The target is the antitoxin Xre-like helix-turn-helix domain-containing protein from Oceanithermus; the sequence shown may be one domain of it.

Target sequence: MPLAHTGVFGPAPILPLRNRKKDYDARAIAEVLGIPLSTLAPILGVDSSTLSRNSATPKIRKRAAELERILRMLEELYGDLDYAVAWLKTPSTRWSEEGSLSAIELMAKEPWGMKLVYQTVANLYRGEPET

Starting nanobody (VHH), with residues numbered sequentially along the chain: DVQLVESGGGLVQAGGSLGLSCAASGTTGIFIGMGWYRQAPGKQREMVATSPIFGSNKYADSAKGRFTISRDNAKNTVYLQMNSLKPEDTAVYYCNYEEAVRRRGRIEYWGQGTQVTVSS

The predicted pose of the binder on its target:
């Protein structure tokens, strides 16, 4: 099977991350990930008070879209969204030498965390060996 | 390539305890789960306990209440604590590691096995 879905991930299932107006919904995202808004806010690049008041800014939209792309790749690999979320929440030496951090925790802690998680998942998705 | 290093087997008297461990290295796919299986002479290999990345641990009926599986994800290591051992638990115990690889699907890896012998 070729890598026909490396970009938009065409036939991937609809992830429940949006409201009825098709905008990203922070509470929906937090519910899917099983995390509080206080954890999600730094992942989306804002503080939690800002996220509670307004989740439709361009900055939030950009980071939510990147998170959605990560989730789609993981969901396609597993065939199951719950497994995809579990992977993101499982501590690993990929994110710290001690292996004490999950991908979620790294993304919440470090501004560069999402780029690293994205690249890691993209490599796994393409079947590239990890070094 | 995935390598599985098992340890902890041996000889123990009935009623005793043993702990098994298995460390995985060289993984290339996305982790699905790890587990322990066993095979007694003349019998088919059977599941003893599994620990998937999502959902609860699963146990064979013969292991429930006596065996506990656990994982250390940072070390890619699975453990099996076996208590109240019986002669019928005598078998070679095999570590199982499962991952998904795009284009290949689910791939299972097996350890070489460790002998557990329970004397009466």
């Amino acid at each position: 099977m070729p890598l026909a879905h490396t970009g938009v991930f065409g036939p991937a299932p609809i992830l429940p991350l949006r409201n009825r107006k098709k905008d990203y919904d922070a509470r929906a995202i937090a519910e899917v990930l099983g995390i509080p808004l206080s954890t999600l806010a730094p992942i989306l690049g804002v503080d939690s008070s800002t996220l509670s008041r307004n989740s439709a800014t361009p900055k939030i939209r950009k980071r939510a879209a990147e998170l959605e792309r990560i989730l789609r790749m993981l969901e396609e690999l597993y065939g199951d969204l719950d497994y995809a979320v579990a992977w993101l929440k499982t501590p690993s030496t990929r994110w710290s030498e001690e292996g004490s951090l999950s991908a979620i925790e790294l993304m919440a802690k470090e501004p560069w965390g999402m780029k690293l998680v994205y690249q890691t998942v993209a490599n796994l998705y393409r079947g590239e060996p990890e070094t | 390539d995935v390598q599985l290093v098992e340890s902890g087997g041996g000889l123990v008297q009935a009623g005793g305890s043993l702990g098994l461990s298995c460390a995985a290295s060289g993984t290339t796919g996305i982790f699905i789960g790890m587990g322990w299986y066993r095979q007694a002479p003349g019998k088919q290999r059977e599941m003893v306990a599994t620990s998937p990345i999502f959902g609860s641990n699963k146990y064979a009926d013969s292991a429930k209440g006596r065996f506990t599986i656990s994982r250390d994800n940072a070390k890619n290591t699975v453990y099996l604590q076996m208590n109240s051992l019986k002669p019928e638990d005598t078998a070679v115990y095999y570590c199982n590691y499962e991952e998904a690889v795009r284009r290949r699907g689910r791939i299972e890896y097996w350890g070489q096995g460790t002998q557990v012998t329970v004397s009466s």

No binding was measured here: the structures and the effects described are both the output of a structure prediction model.

Trial 1 combined three substitutions, Pro52Phe + Phe54Lys + Arg103Val. Pro52 and Phe54 sat in CDR2, Arg103 in CDR3. Phe54 packed against Asp82, Tyr83 and Ala86 of the target, while Pro52 and Arg103 had no steady target contact. Per the model, Pro52Phe + Phe54Lys + Arg103Val probably impaired recognition of the target severely, and the baseline remained the starting design. The variant could not be placed on the target with any confidence, so its new contacts cannot be described. Lysine is charged and lacks the aromatic ring that had covered Tyr83 and Ala86, which may have contributed, but the three changes were not separated.

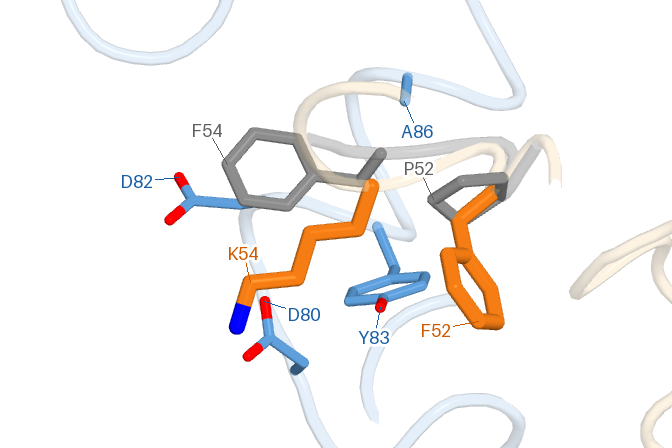
Binder substitutions Phe54Lys and Pro52Phe near target residues Asp80, Asp82, Tyr83 and Ala86, with the old side chains in gray, the new ones in orange, the target in blue, and the variant laid onto the earlier design's pose. In every panel, a dashed line is a polar contact in that particular model; only those that persist from model to model count as bonds in the text.

Trial 2 combined Asn57Thr in CDR2 with Arg103Gly and Ile107Val in CDR3. None of the three original residues made a steady contact with the target. On this binder, Asn57Thr + Arg103Gly + Ile107Val was predicted to bind the target far more loosely than the baseline, which therefore stood. Again the model offered no dependable placement. With no direct contacts lost, the interface does not explain the result, and the harm cannot be assigned to any one substitution.

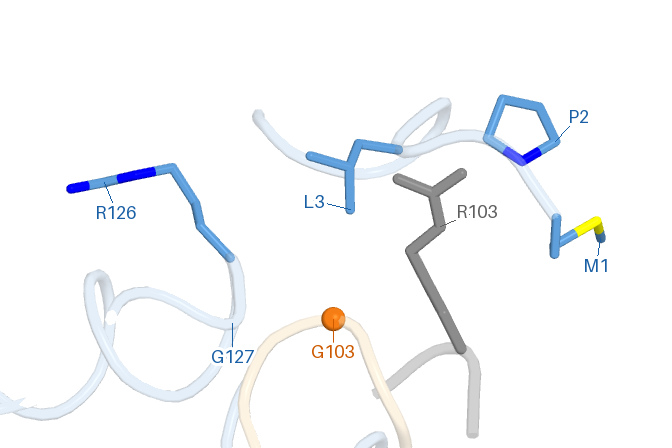
Binder substitution Arg103Gly near target residues Met1, Pro2, Leu3, Arg126 and Gly127, with the variant laid onto the earlier design's pose.

Trial 3 combined Ile30Leu in CDR1, Phe54Ile in CDR2 and Glu108Asp in CDR3. Ile30 packed against Leu77, Tyr78 and Trp87 of the target; Phe54 lay against Asp82, Tyr83 and Ala86; Glu108 had no steady contact. With Ile30Leu + Phe54Ile + Glu108Asp in place, binding to the target was predicted to be stronger than for the baseline, and all three substitutions were carried forward. Leu30 kept the three earlier contacts and added Leu74 and Leu124, two greasy residues on the target's helices. Ile54 kept the same three neighbors as the phenylalanine, and Asp108 still touched nothing steadily. Elsewhere, Ala100 of the binder packed against Tyr78, and the side chain of Arg102 formed a hydrogen bond to the backbone of Tyr125. The wider nonpolar contact of Leu30 is a plausible source of the gain, though this trial alone could not isolate it.

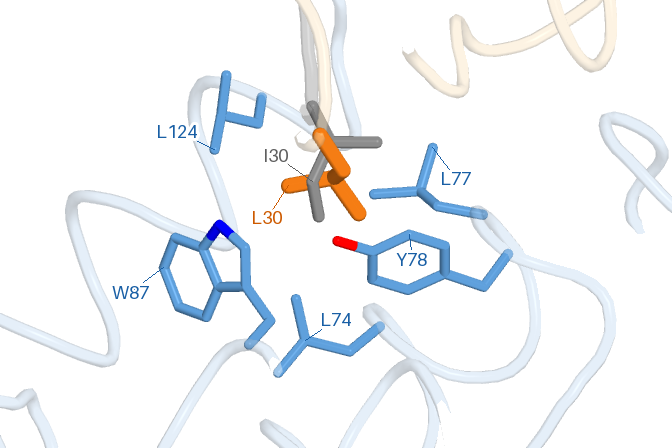
Binder substitution Ile30Leu beside target residues Leu74, Leu77, Tyr78, Trp87 and Leu124.

Trial 4 made a single substitution, Ile107Val, in CDR3. Ile107 had no steady contact with the target. Per the model, Ile107Val probably enhanced recognition of the target, and it joined the baseline. Val107 also made no steady contact, but the predicted pose shifted: Asn73, in the framework, now packed against Thr90 of the target, and Arg106 against Phe9. Any benefit was therefore probably indirect; the slightly smaller valine may have let CDR3 settle differently. The same substitution had been part of the unsuccessful combination in trial 2, which makes its partners there the likelier source of harm, although the background had since changed.

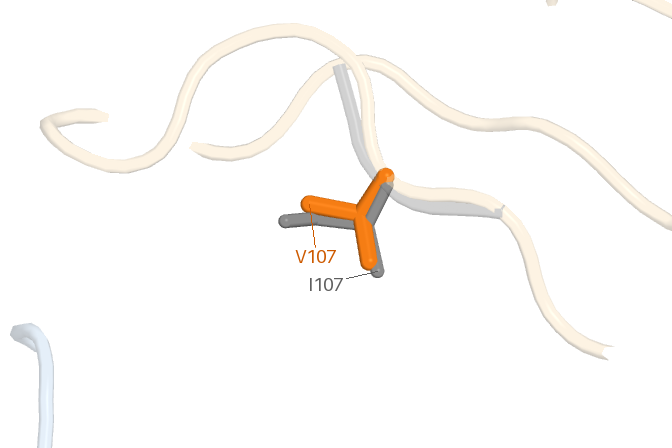
Binder substitution Ile107Val, with the old binder laid onto the new pose and no target residue close enough to be drawn.

Trial 5 combined Lys58Met in CDR2 with Arg102Ile and Gly105Ser in CDR3. Lys58 had no steady target contact. Arg102 packed against Leu77 and Tyr125 and bonded through its side chain to the backbone of Tyr125, while Gly105 came only marginally within reach of Gly7. On this binder, Lys58Met + Arg102Ile + Gly105Ser was predicted to bind the target far more loosely than the baseline, which was kept. The pose shifted, and none of the three new residues held a steady contact. Isoleucine cannot form the side-chain hydrogen bond that arginine had made, so the loss at position 102 is a reasonable suspect, but the combination leaves the other two changes under suspicion as well.

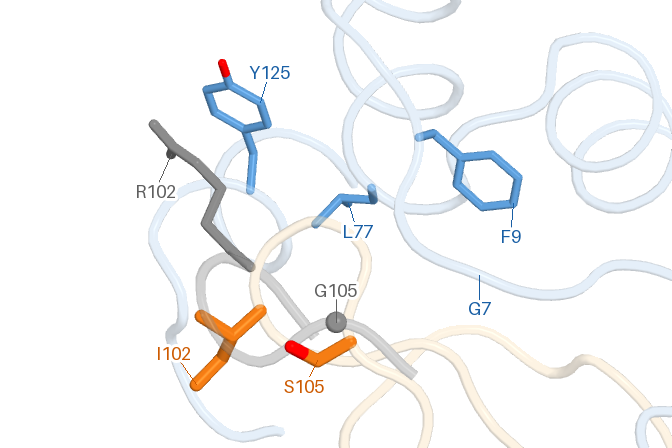
Binder substitutions Arg102Ile and Gly105Ser near target residues Gly7, Phe9, Leu77 and Tyr125.

Trial 6 made the single substitution Arg103Tyr in CDR3. Arg103 had no steady contact with the target. With Arg103Tyr in place, binding to the target was predicted to be stronger than for the baseline, and the tyrosine was carried forward. Tyr103 came into slight contact with Arg126 of the target. A neutral aromatic side chain may be more comfortable beside that positive residue than a second arginine, but so light a touch makes this a tentative explanation.

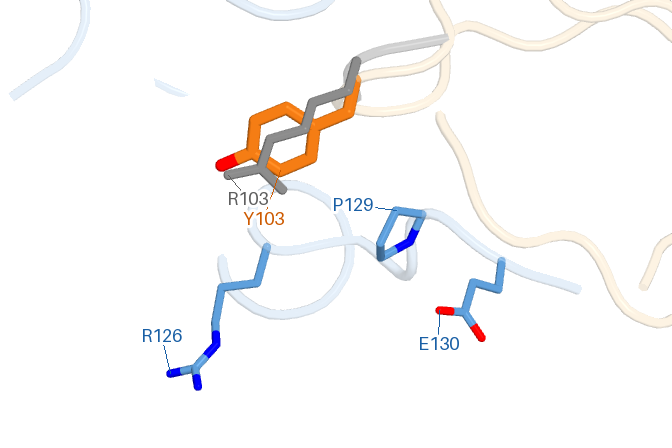
Binder substitution Arg103Tyr near target residues Arg126, Pro129 and Glu130.

Trial 7 made the single substitution Gly105Tyr, also in CDR3. Gly105 just grazed Val8, in a target loop. Per the model, Gly105Tyr probably impaired recognition of the target severely, and the baseline did not change. Tyr105 gained no steady contact of its own, and the pose shifted. Ile32 left Phe9 for Tyr78, while Ala100 and Arg106 both lost their packing against Val8. Arg104 gained a salt bridge with Glu75 and packed against Gly79, but these additions did not rescue the prediction. Tyrosine is far bulkier than glycine, and its size may have pushed CDR3 out of its earlier arrangement.

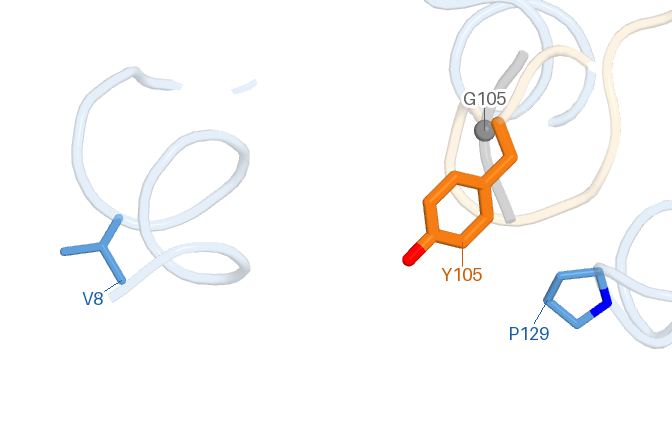
Binder substitution Gly105Tyr near target residues Val8 and Pro129.

Trial 8 made the single substitution Ile53Phe in CDR2. Ile53 packed against Tyr83, Ala86 and Trp87 of the target. On this binder, Ile53Phe was predicted to bind the target far more loosely than the baseline, so isoleucine was retained. Yet Phe53 kept all three contacts and added Tyr78 and Thr90, and Arg102 gained a hydrogen bond with Tyr125. The listed contacts do not explain the large loss; they show only that touching more residues is not the same as fitting better.

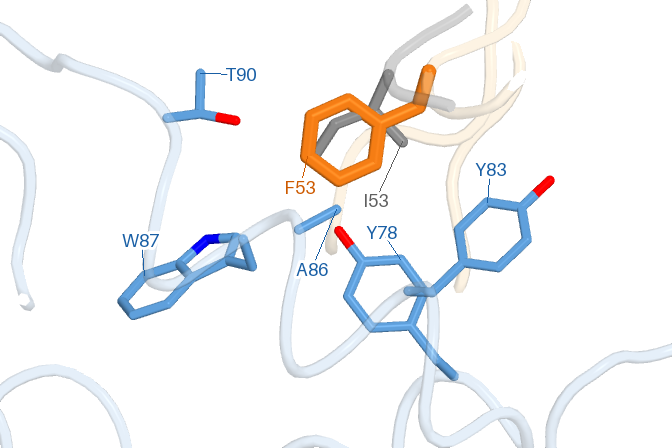
Binder substitution Ile53Phe beside target residues Tyr78, Tyr83, Ala86, Trp87 and Thr90.

Trial 9 returned to the same CDR2 position with Ile53Arg. The isoleucine being replaced still packed against Tyr83, Ala86 and Trp87. With Ile53Arg in place, binding to the target was predicted to be far weaker than for the baseline, which again stood. The model gave no reliable placement from which to read contacts. A long, charged side chain probably suits this largely nonpolar contact poorly.

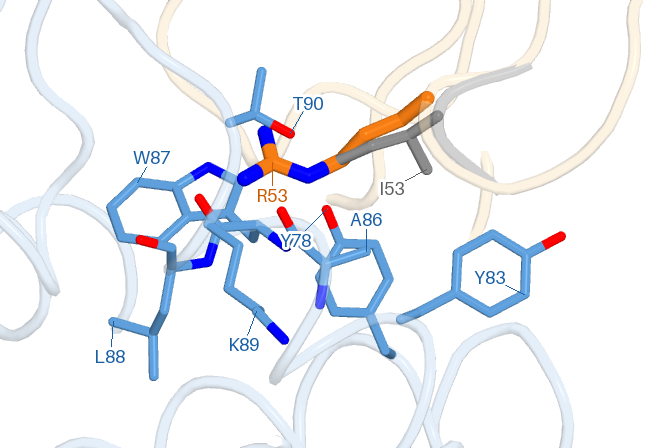
Binder substitution Ile53Arg near target residues Tyr78, Tyr83, Ala86, Trp87, Leu88, Lys89 and Thr90, with the variant laid onto the earlier design's pose.

Trial 10 combined Phe31Tyr in CDR1 with Tyr103Gly and Gly105Val in CDR3. Phe31 contributed a hydrogen bond from its backbone to Tyr78; Tyr103 lightly touched Arg126, and Gly105 lightly touched Val8. Per the model, Phe31Tyr + Tyr103Gly + Gly105Val probably impaired recognition of the target, and none of the three was adopted. Tyr31 preserved the backbone bond, Gly103 lay near Glu76 and Leu77, and Val105 had no steady contact. In the shifted pose, Gly29 gained a backbone hydrogen bond to Trp87, Ile32 packed against Tyr78, and Arg104 against Gly79. Leu30, however, lost Leu74, Trp87 and Leu124. That shrinking of the nonpolar contact may account for the decline, without showing which substitution caused it.

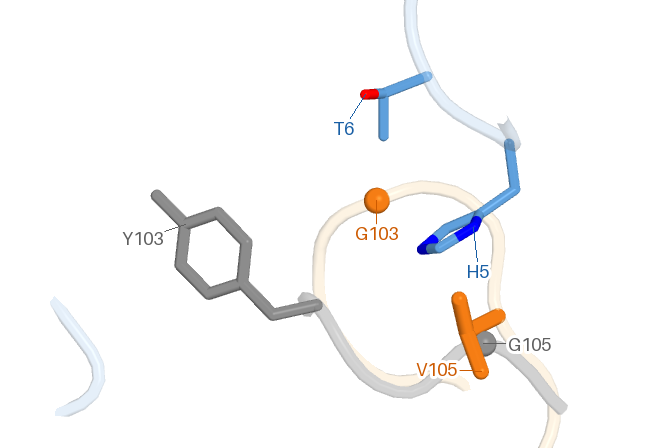
Binder substitutions Tyr103Gly and Gly105Val near target residues His5 and Thr6, with the old binder laid onto the new pose.

Trial 11 combined Leu30Ile + Phe31Tyr in CDR1 with Ile53Asp in CDR2. Leu30 packed against Leu74, Leu77, Tyr78, Trp87 and Leu124; Phe31 made its backbone bond to Tyr78; Ile53 packed against Tyr83, Ala86 and Trp87. On this binder, Leu30Ile + Phe31Tyr + Ile53Asp was predicted to bind the target far more loosely than the baseline, which was kept. The binder adopted a different pose. Ile30 retained only Tyr78 and Leu124, Tyr31 merely brushed Tyr78, and Asp53 formed a salt bridge with Arg94. The new charge pairing probably did not repay the lost nonpolar packing, but the trial could not apportion the damage.

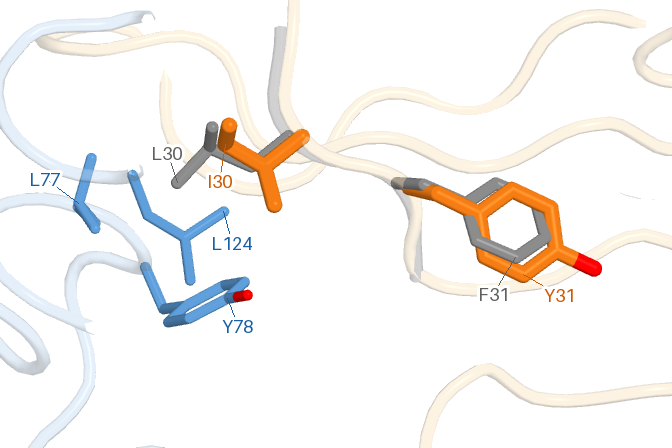
Binder substitutions Leu30Ile and Phe31Tyr near target residues Leu77, Tyr78 and Leu124, with the old binder laid onto the new pose.

Trial 12 made Leu30Ile alone. As before, the leucine touched Leu74, Leu77, Tyr78, Trp87 and Leu124. With Leu30Ile in place, binding to the target was predicted to be far weaker than for the baseline, and leucine stayed. Ile30 kept every one of those contacts except Leu74. The pose also shifted, costing Ile32 its packing against Phe9, and Ala100 and Arg106 theirs against Val8. Leucine and isoleucine are equally greasy but differently branched, so shape rather than polarity probably made the difference. The result also supports a real contribution from Leu30 in trial 3, at least within the present background.

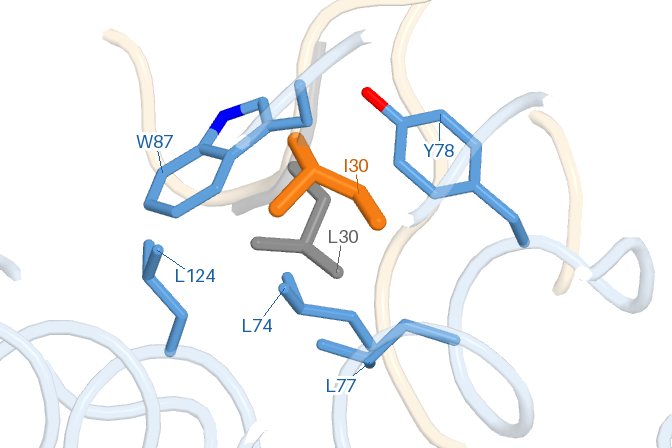
Binder substitution Leu30Ile beside target residues Leu74, Leu77, Tyr78, Trp87 and Leu124.

Trial 13 made the single substitution Ile32Glu in CDR1. Ile32 packed against Phe9, in a target loop. Per the model, Ile32Glu probably impaired recognition of the target severely, leaving the baseline as it was. Glu32 packed against Tyr78 instead, and Arg102 gained a hydrogen bond with Tyr125. In the shifted pose, Ala100 lost Val8, and Arg106 lost both Val8 and Phe9. A negatively charged side chain is a poor replacement for a nonpolar one against phenylalanine, which probably helped to undo this loop contact.

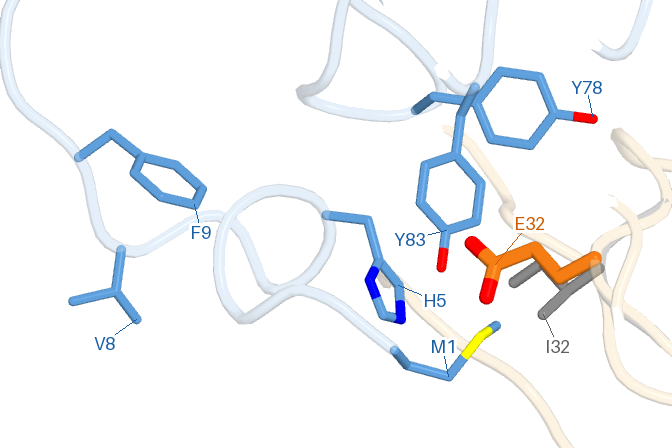
Binder substitution Ile32Glu near target residues Met1, His5, Val8, Phe9, Tyr78 and Tyr83.

Trial 14 made the single substitution Thr27Ile in CDR1. Thr27 had only a marginal contact with Arg94 of the target. On this binder, Thr27Ile was predicted to bind the target about as tightly as the baseline, and threonine was retained. Ile27 had the same marginal contact with Arg94. So peripheral a position probably has little influence on recognition, at least for this exchange.

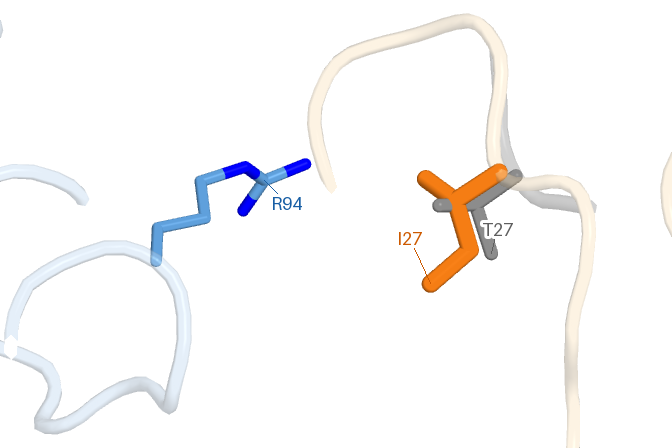
Binder substitution Thr27Ile near target residue Arg94.

Trial 15 made the single substitution Gly29Gln, also in CDR1. Gly29 lay at the edge of contact with Arg94 and Leu124. With Gly29Gln in place, binding to the target was predicted to be weaker than for the baseline, and glycine stayed. Gln29 formed a backbone hydrogen bond to Trp87, and it both hydrogen-bonded to and packed against Arg94. Ile32 moved onto Tyr78 and Tyr83, and Arg106 gained a hydrogen bond with Tyr83. But neighboring Leu30 lost Leu74, Trp87 and Leu124. The new polar contacts probably did not compensate for that lost nonpolar packing.

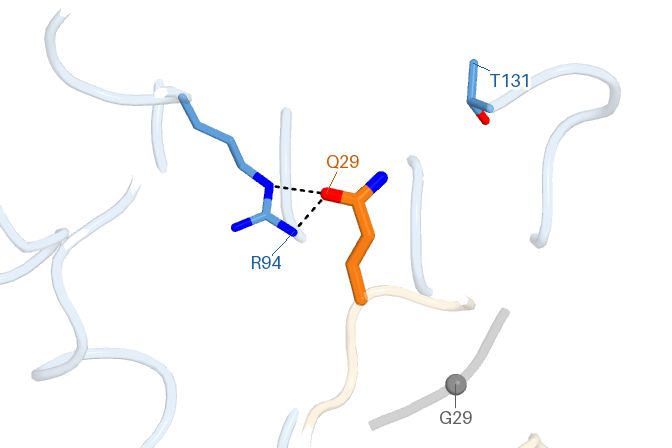
Binder substitution Gly29Gln near target residues Arg94 and Thr131, with the old binder laid onto the new pose.

Trial 16 combined Leu30Phe + Phe31Pro in CDR1 with Arg102His in CDR3. Leu30 held its five helix contacts, Phe31 its backbone bond to Tyr78, and Arg102 its packing against Leu77 and Tyr125 together with the side-chain bond to the backbone of Tyr125. Per the model, Leu30Phe + Phe31Pro + Arg102His probably impaired recognition of the target severely, and the baseline stood. No trustworthy placement emerged. All three changes fell on contacting residues, so the loss is unsurprising, but it cannot be divided among them.

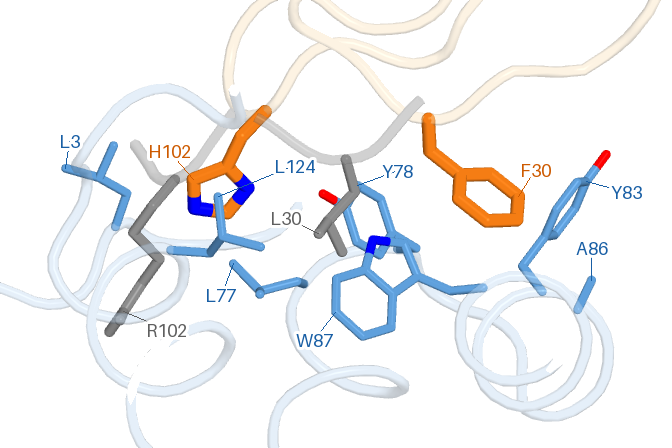
Binder substitutions Leu30Phe and Arg102His near target residues Leu3, Leu77, Tyr78, Tyr83, Ala86, Trp87 and Leu124.

Trial 17 made the single substitution Arg104Ser in CDR3. Arg104 came just close enough to touch Glu128, in a target loop. On this binder, Arg104Ser was predicted to bind the target more loosely than the baseline, so arginine was kept. Ser104 had no steady contact. Serine is short and uncharged, so the substitution probably gave up a mild attraction between opposite charges.

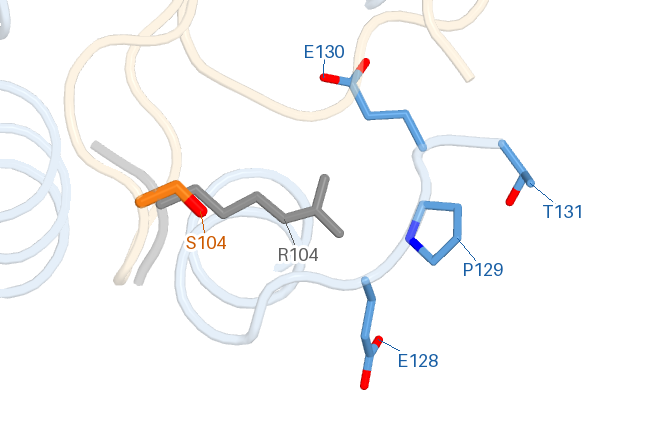
Binder substitution Arg104Ser near target residues Glu128, Pro129, Glu130 and Thr131.

The best design overall was therefore the baseline established in trial 6. It carried Ile30Leu, Phe54Ile, Arg103Tyr, Ile107Val and Glu108Asp, and was predicted to bind far better than the starting nanobody, with moderate confidence in its interface.

Final nanobody: DVQLVESGGGLVQAGGSLGLSCAASGTTGLFIGMGWYRQAPGKQREMVATSPIIGSNKYADSAKGRFTISRDNAKNTVYLQMNSLKPEDTAVYYCNYEEAVRYRGRVDYWGQGTQVTVSS

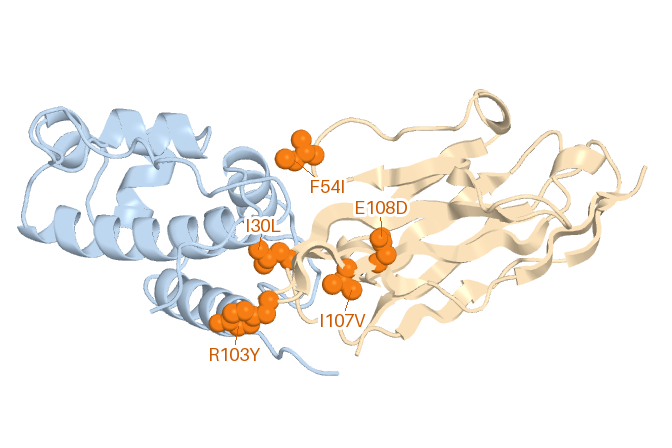
The whole final complex, with the target in pale blue, the binder in pale orange, and the side chains that differ from the start as orange spheres.

For this target, the predictions favor a nonpolar core set against its helices. Position 30 calls for leucine, which reached Leu74, Leu77, Tyr78, Trp87 and Leu124; even isoleucine was much poorer there in the final background. Position 53 favors isoleucine against Tyr83, Ala86 and Trp87: phenylalanine and arginine each failed alone, and aspartate failed in company. Isoleucine at 54 is compatible with Asp82, Tyr83 and Ala86, but its own effect was never isolated. At position 32, a nonpolar residue facing Phe9 is favored over glutamate.

Around this core, Arg102 appears worth keeping for its packing on Leu77 and Tyr125 and its bond to the latter's backbone, although its replacements were tried only in combinations. Arg104 is favored near Glu128, and tyrosine at 103 near Arg126. Glycine suits positions 29 and 105, where glutamine and tyrosine, respectively, were predicted to do harm. Phe31 supplies a backbone bond to Tyr78, but no trial isolated the value of its side chain. Valine at 107 helped without touching the target, a reminder that loop support can matter too.

What to avoid, on these predictions, is charge within the nonpolar core, bulk at position 105, and any new polar contact bought at the expense of Leu30's packing. A longer list of contacts is not by itself evidence of a better binder.